Student: The target is a Gfo/Idh/MocA family protein from Alphaproteobacteria, possibly just one domain of it: MTTWGLIGASTIAAEHMIGAFRSNGGQITSVLSADAERAERYAEAHGITRGMTSLEEMLADPGLDAVYISTTNEKHFAQAMAAIAAGKHVLCEKPLATTIGDA

The starting nanobody, numbered sequentially like the target, is: QVQLVESGGGLVQAGDSLTLSCAASGRTSLIHFMGWFRQHPGKEREFVASIDFIDGITYYADSVKGRFTISRDDVKNMVYLQMNSLKPEDTAVYYCAAITPIPIGDPTYLTGYWGQGTQVTVSS

Computed backbone of the complex, before any changes:
């Protein structure tokens, strides 16, 4: 069983990823938002164990296996590298596609 | 695999400037972001700056905005951190970092790489 933390209390996570993780035998134990009330309300609304505001506290949990990042591009690098440094698997909402010619 | 090697660290005086370099080798065409973290004694690594390899947009931690500049040499696969107006609180081990998305399946997995670190010491 994979234990997930959500970095970002996003609509995309709510509409698609929470269900997908649970359908694949995962559980979701935490959600991170800069706004404590948003984190707590999101956690309650989706049956998530904890709403949190501290990325460092989330990543310090030895029971956490992986994180899903759905924040803005501005935050992705810092959040992803912090999670990798903490030994967590990292999935990220697909970055904005560049124009044709990326090949 | 990607390998990262930092250089340019050292001992400087408060108010001085220093340029860190990070050389990337291996499968560098997959790199999406590169940047810098730093680790103060007894603390966790903290974000300093990054550059998006697709659009060139740069990002900075608040504590270094206006003093540090990240830049890239696409030809040499080098990323630089220009550190101006250095303060004793900038003393840390500086780590180069890179992220490569693995474009297989959905969702997208990220792989991260770290350099070995280079010491920067700023004396008052």
């Amino acid at each position: 069983m994979t234990t997930w933390g959500l970095i970002g209390a996003s609509t995309i996570a709510a509409e698609h990823m929470i269900g997908a993780f649970r359908s694949n035998g995962g559980q979701i134990t935490s959600v991170l938002s800069a706004d404590a009330e948003r984190a707590e309300r999101y956690a309650e609304a989706h049956g998530i164990t904890r709403g949190m505001t501290s990325l460092e506290e989330m990543l310090a949990d030895p029971g956490l296996d992986a994180v899903y990042i759905s924040t803005t591009n501005e935050k992705h690098f810092a959040q992803a590298m912090a999670a990798i440094a903490a030994g967590k698997h990292v999935l990220c909402e697909k970055p904005l596609a560049t124009t044709i010619g990326d090949a | 695999q990607v390998q990262l090697v930092e250089s340019g660290g050292g001992l400087v005086q408060a108010g001085d400037s220093l340029t860190l370099s990070c050389a990337a080798s291996g499968r560098t065409s997959l790199i999406h972001f590169m940047g810098w973290f730093r680790q103060h004694p007894g603390k966790e690594r903290e974000f300093v700056a990054s550059i998006d390899f697709i659009d060139g947009i740069t990002y900075y931690a608040d504590s270094v905005k206006g003093r540090f500049t990240i830049s890239r040499d696409d030809v040499k696969n080098m990323v630089y951190l220009q550190m101006n107006s250095l303060k004793p609180e900038d003393t840390a081990v500086y780590y180069c970092a890179a992220i490569t998305p693995i474009p297989i399946g959905d969702p997208t997995y990220l792989t991260g790489y770290w350099g070995q670190g280079t010491q920067v010491t700023v004396s008052s």

Tutor: However plausible they seem, all the structures and binding effects here are computed, not measured.

Student: Is the nanobody predicted to bind better or worse after Y109W, in CDR3?

Tutor: Better, by prediction, so it becomes the incumbent. Y109 rests only against the target's L91, whereas tryptophan also reaches W4, H89 and V90. Its larger double ring probably covers more of this largely hydrophobic strand surface.

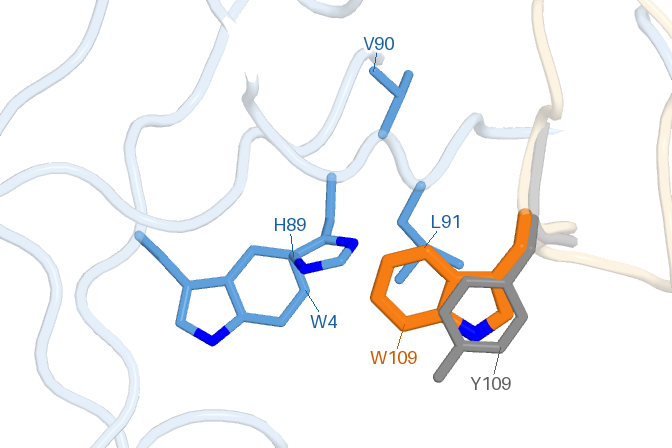
Y109W beside target W4, H89, V90 and L91, with the old side chain gray, the new one orange and target residues blue. Throughout, dashed lines are the polar contacts of just the one model drawn; the description keeps to bonds found in a majority of the models.

Student: I'm tempted to drop L110F, the next position along, from the panel. Would I miss a better predicted binder?

Tutor: No, drop it; predicted binding declines. L110 makes a backbone hydrogen bond with target V90 and nestles against V90, C92 and L96. Phenylalanine keeps the bond but packs only against C92, and the binder's D106 loses hold of target K94. A rigid ring seems to fit less well than a branched aliphatic chain.

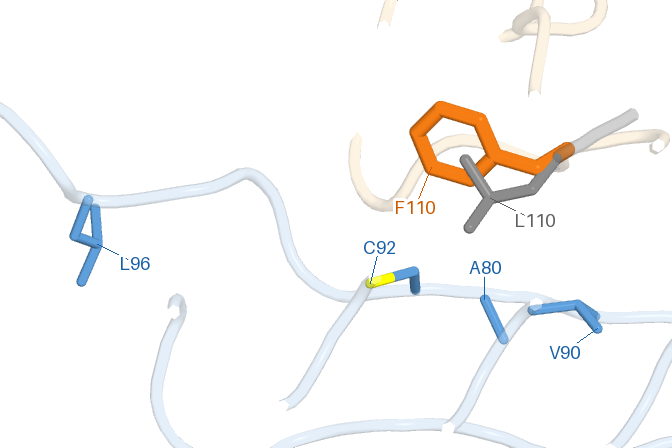
L110F with target A80, V90, C92 and L96.

Student: I need a binder at least as good as the incumbent. Does T108S, also in CDR3, clear that bar?

Tutor: Yes, it is predicted to surpass it, and we keep the swap. Both residues make the same backbone hydrogen bond with target C92, so the contacts don't explain the gain. Shedding threonine's methyl group may let the loop settle more easily.

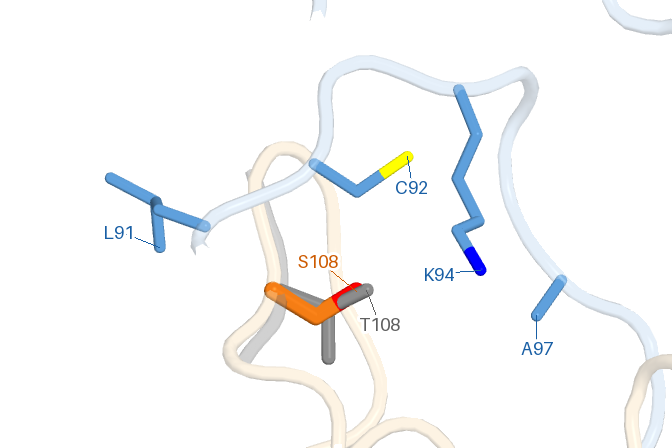
T108S with target L91, C92, K94 and A97.

Student: Is the W109L variant expected to bind less well than the incumbent?

Tutor: Yes, much weaker binding is predicted. Of tryptophan's four partners on the target, leucine retains only L91. The binder's P107 also comes away from L91, and its D106 loses a hydrogen bond to the target's K94 backbone. Being hydrophobic is apparently not enough here; breadth seems to matter.

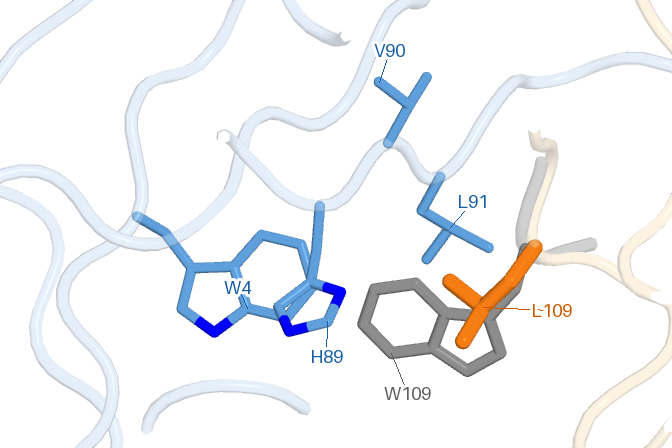
W109L with target W4, H89, V90 and L91.

Student: Does W109V compromise recognition of the target?

Tutor: Yes, severely, in the prediction. No reliable bound arrangement emerges, so I can't describe valine's contacts. It is shorter still than leucine and presumably cannot span the surface from target W4 to L91. W109 stays.

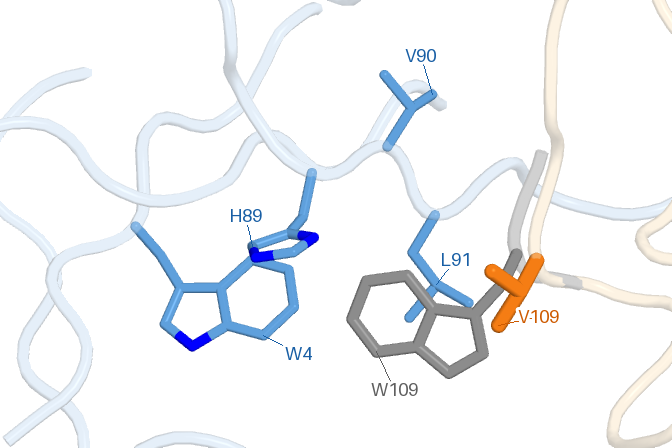
W109V with target W4, H89, V90 and L91.

Student: Is D52S/L110G, with one swap in CDR2 and one in CDR3, an upgrade or a downgrade?

Tutor: A large predicted downgrade, with no trustworthy placement on the target. D52 only grazes target N73, while L110 packs against V90 and C92. Glycine removes that side chain and loosens a hydrogen-bonded stretch of backbone, making it the likelier culprit, but the paired swaps can't be separated.

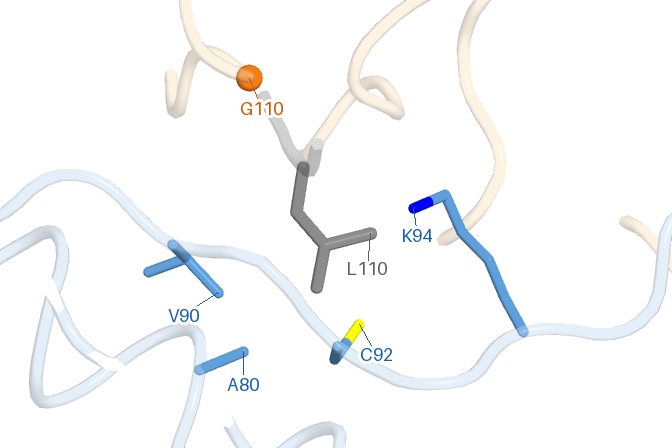
L110G with target A80, V90, C92 and K94.

Student: Would predicted binding be better or worse after D106Y/P107A in CDR3?

Tutor: Better, as modelled, and both swaps join the incumbent. D106 hydrogen-bonds to the target's K94 backbone but puts a negative charge near its E93. Tyrosine removes that charge, bonds to K94 backbone to backbone, and leans on target M17. Meanwhile, P107 touches target M17, Y68 and L91, and alanine keeps only L91. Relief of repulsion is a plausible reason, though neither swap can claim the credit alone.

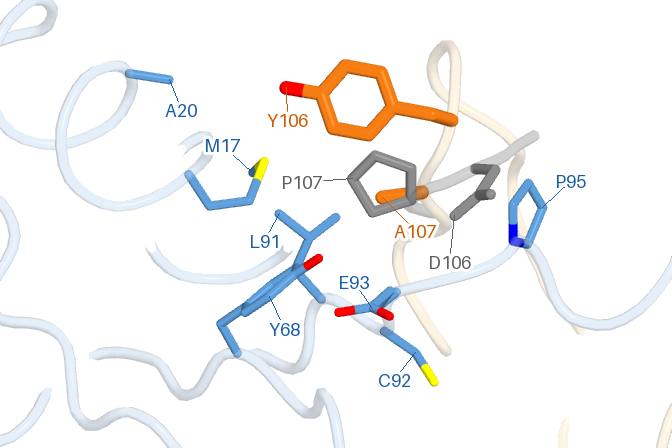
D106Y/P107A with target M17, A20, Y68, L91, C92, E93 and P95.

Student: Suppose I leave Y106G/A107L off the panel. Would that mean missing a better predicted binder?

Tutor: No, binding is expected to decline. Leucine adds target M17 and E93 to alanine's contact with L91. Glycine, however, gives up tyrosine's M17 packing and K94 hydrogen bond, merely brushing E93 and K94. The binder's A97 also loses target F77. A floppier loop or crowding at 107 could be responsible.

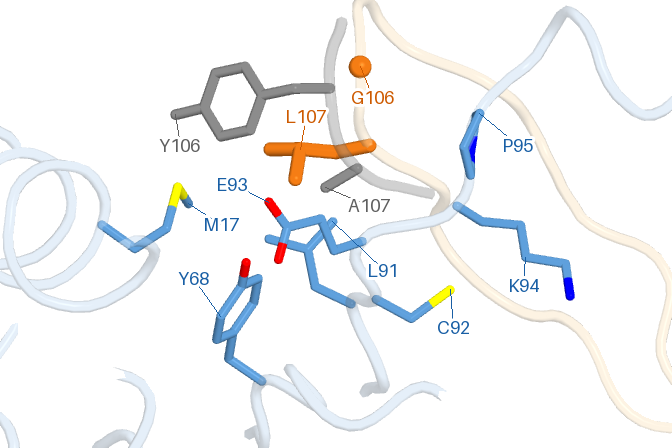
Y106G/A107L with target M17, Y68, L91, C92, E93, K94 and P95.

Student: Does P101R, earlier in CDR3, at least match the incumbent?

Tutor: No, it is predicted to fall far short, and no convincing complex forms. P101 has no lasting contact with the target, so lost contacts don't explain this. Proline restricts the backbone and may hold CDR3 in shape; alternatively, a long, charged arginine may be hard to accommodate.

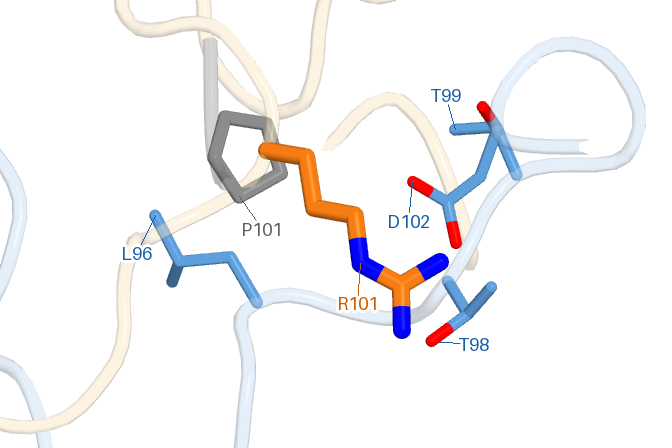
P101R, with the variant laid onto the earlier design's pose, near target L96, T98, T99 and D102.

Student: Is weaker binding predicted for S108A?

Tutor: No, comparable binding is expected, and the incumbent keeps serine. Alanine preserves the backbone hydrogen bond with target C92, although serine's contact with target P95 goes, as does that between the binder's A97 and target F77. The hydroxyl looks dispensable, as one might expect when the bond comes from the main chain.

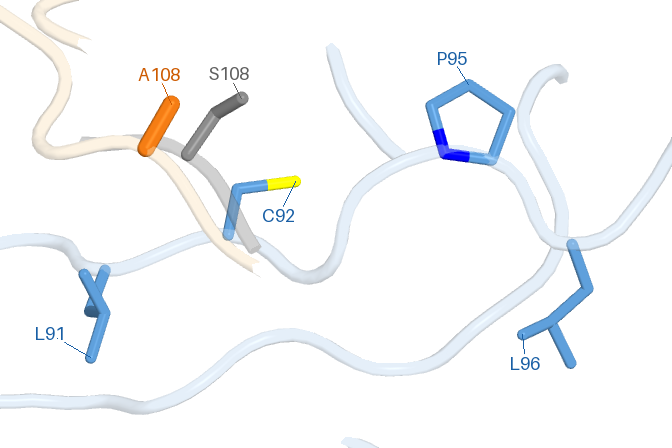
S108A with target L91, C92, P95 and L96.

Student: Does F33Y, in CDR1, compromise recognition?

Tutor: No, predicted recognition improves, making this the incumbent. Both rings lie against F77 on a target helix, while the binder's Y106 loses its contact with target M17. That doesn't account for the gain. Tyrosine keeps the aromatic packing and its hydroxyl may suit the polar surroundings, but no new hydrogen bond appears.

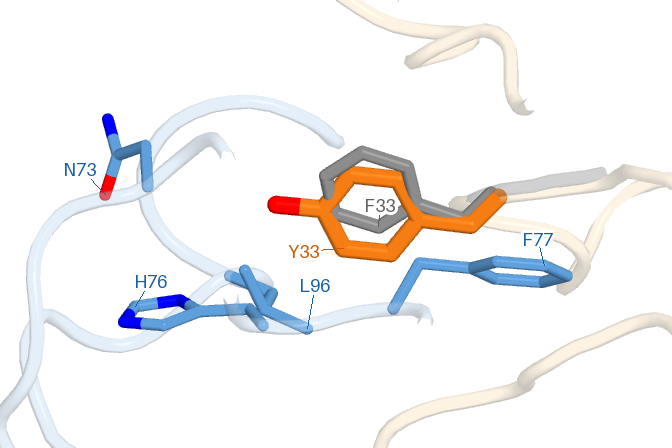
F33Y with target N73, H76, F77 and L96.

Student: For binding, is I57K in CDR2 an upgrade or a downgrade?

Tutor: Neither; it is a sideways move in the predictions, so I57 stays. Neither isoleucine nor lysine touches the target consistently, which probably explains why exchanging a hydrophobic side chain for a charged one matters so little.

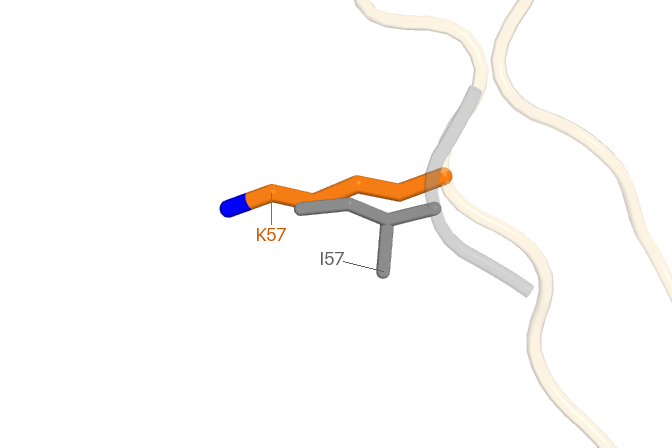
I57K, with no target residue close enough to be drawn.

Student: With the incumbent as it now stands, is W109L expected to bind better or worse?

Tutor: Worse, by prediction, though the drop is less steep than before. Where tryptophan covers target W4, H89, V90 and L91, leucine just skims V90 and L91. The binder's I104 also parts from L91. The intervening swaps don't seem to replace the large ring.

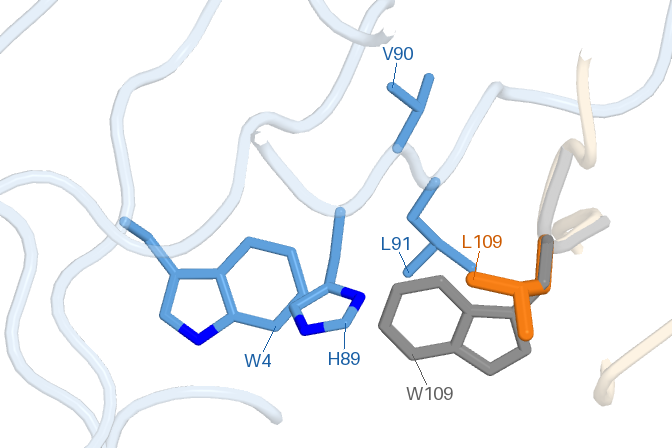
W109L in the updated design, with target W4, H89, V90 and L91.

Student: I'm inclined to skip G112A, near the end of CDR3. Would I be passing up a better predicted binder?

Tutor: No, skip it; computed binding declines. Glycine lies lightly against target M81 and I84, and alanine only against I84, but the whole binder shifts. Its F37 trades target F77 for I84 and A85, its F47 trades A78 for M81, and its Y59 leaves E74. The added methyl may lack room, or the loop may need a backbone shape that glycine adopts more easily.

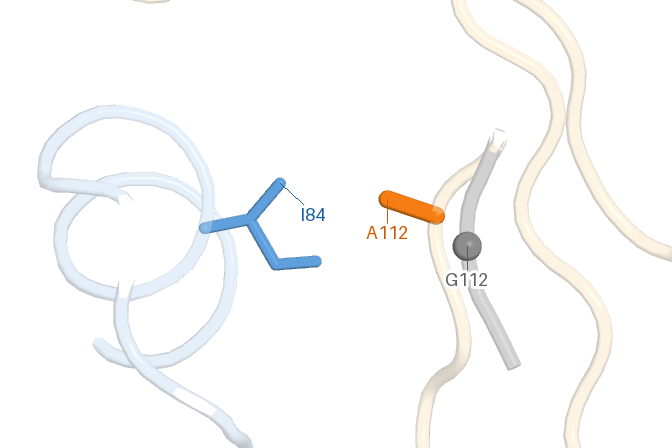
G112A near target I84, with the old binder laid onto the new pose.

Student: Does Y113W, right beside it, clear the bar set by the incumbent?

Tutor: Yes, it is predicted to match it, but without a gain we keep Y113. Either ring makes only glancing contact with target M81. A hydrogen bond appears between the binder's G105 backbone and target K94, with no evident benefit. Extra aromatic area probably helps only where there is surface to cover.

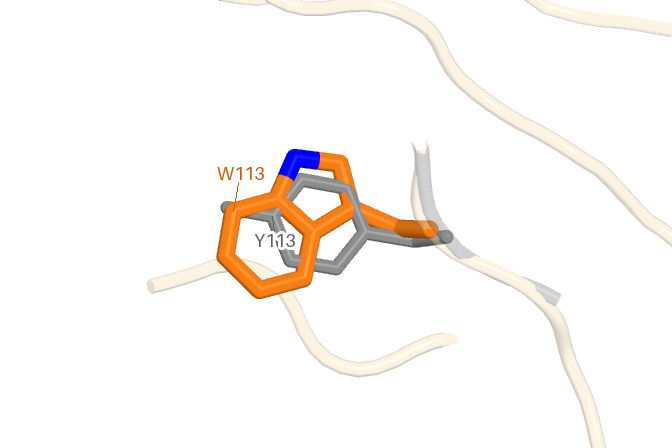
Y113W, with no target residue near enough to be shown.

Student: Would Y33Q, back in CDR1, be expected to bind less well?

Tutor: Yes, far weaker binding is predicted, and the variant finds no dependable position on the target. Glutamine offers polar groups but no ring to lay against target F77. Since phenylalanine and tyrosine both make that contact, I infer that the aromatic ring is the main requirement.

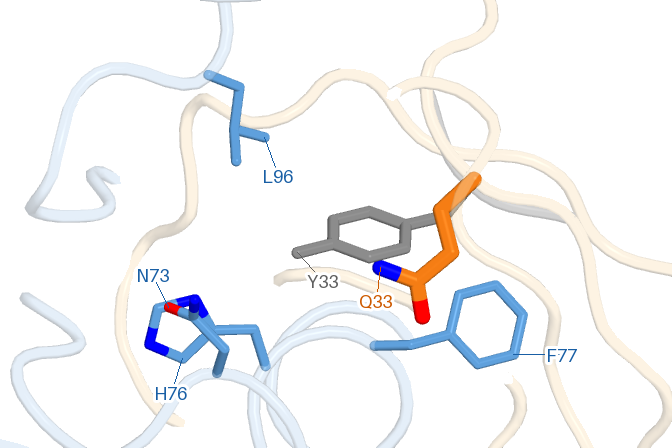
Y33Q, with the variant laid onto the earlier design's pose, near target N73, H76, F77 and L96.

Student: Is recognition compromised by S108L?

Tutor: Yes, in the model it is. Leucine keeps the backbone bond with target C92 and adds packing against K94, which also gains a hydrogen bond from the binder's G105. But the binder's W109 loses target W4 and V90, and its I104 loses L91. Bulk here seems to disturb the neighbors, consistent with serine beating threonine and alanine matching serine.

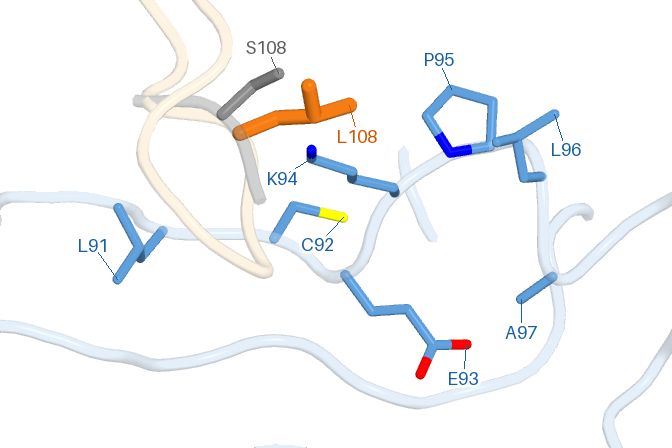
S108L with target L91, C92, E93, K94, P95, L96 and A97.

Student: Which design comes out best overall?

Tutor: The one carrying F33Y/D106Y/P107A/T108S/Y109W. It is predicted to bind far better than the starting nanobody, with a confidently modelled interface. Its sequence is: QVQLVESGGGLVQAGDSLTLSCAASGRTSLIHYMGWFRQHPGKEREFVASIDFIDGITYYADSVKGRFTISRDDVKNMVYLQMNSLKPEDTAVYYCAAITPIPIGYASWLTGYWGQGTQVTVSS

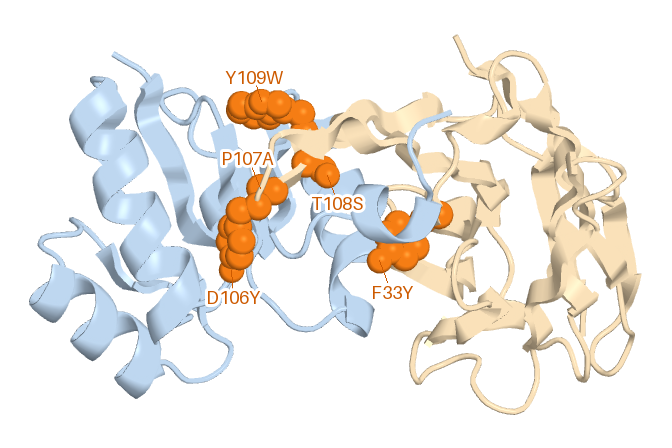
The whole final complex, with the target pale blue, the binder pale orange and side chains that differ from the start as orange spheres.

Student: So what does this target want from a binder?

Tutor: The predictions favor covering two patches. On the target's strand from H89 to C92, the binder's 108 and 110 supply backbone hydrogen bonds, while I104 and A107 rest against L91. Position 109 does best with a broad tryptophan that also reaches target W4, 108 with a small serine or alanine, and 110 with leucine. Y106 and A107 are favored as a pair, perhaps because they leave no negative charge beside target E93.

On the target's helical face, F77 and M81 are central. The binder's Y33, F37, F47, S50, A97 and I99 surround F77, with F37, A97, I99 and W114 meeting M81, and Y59 reaching target E74. Position 33 favors an aromatic ring, preferably tyrosine. The other contacts on this face are mostly hydrophobic, but no swap tests them.

Binder positions 57 and 113 tolerate the swaps tried. The predictions argue against smaller aliphatic residues at 109, bulk at 108, phenylalanine at 110 and glutamine at 33, and both paired swaps that put glycine into CDR3 fare worse. They also favor keeping P101 and G112, which hardly meet the target but may shape the loop that does.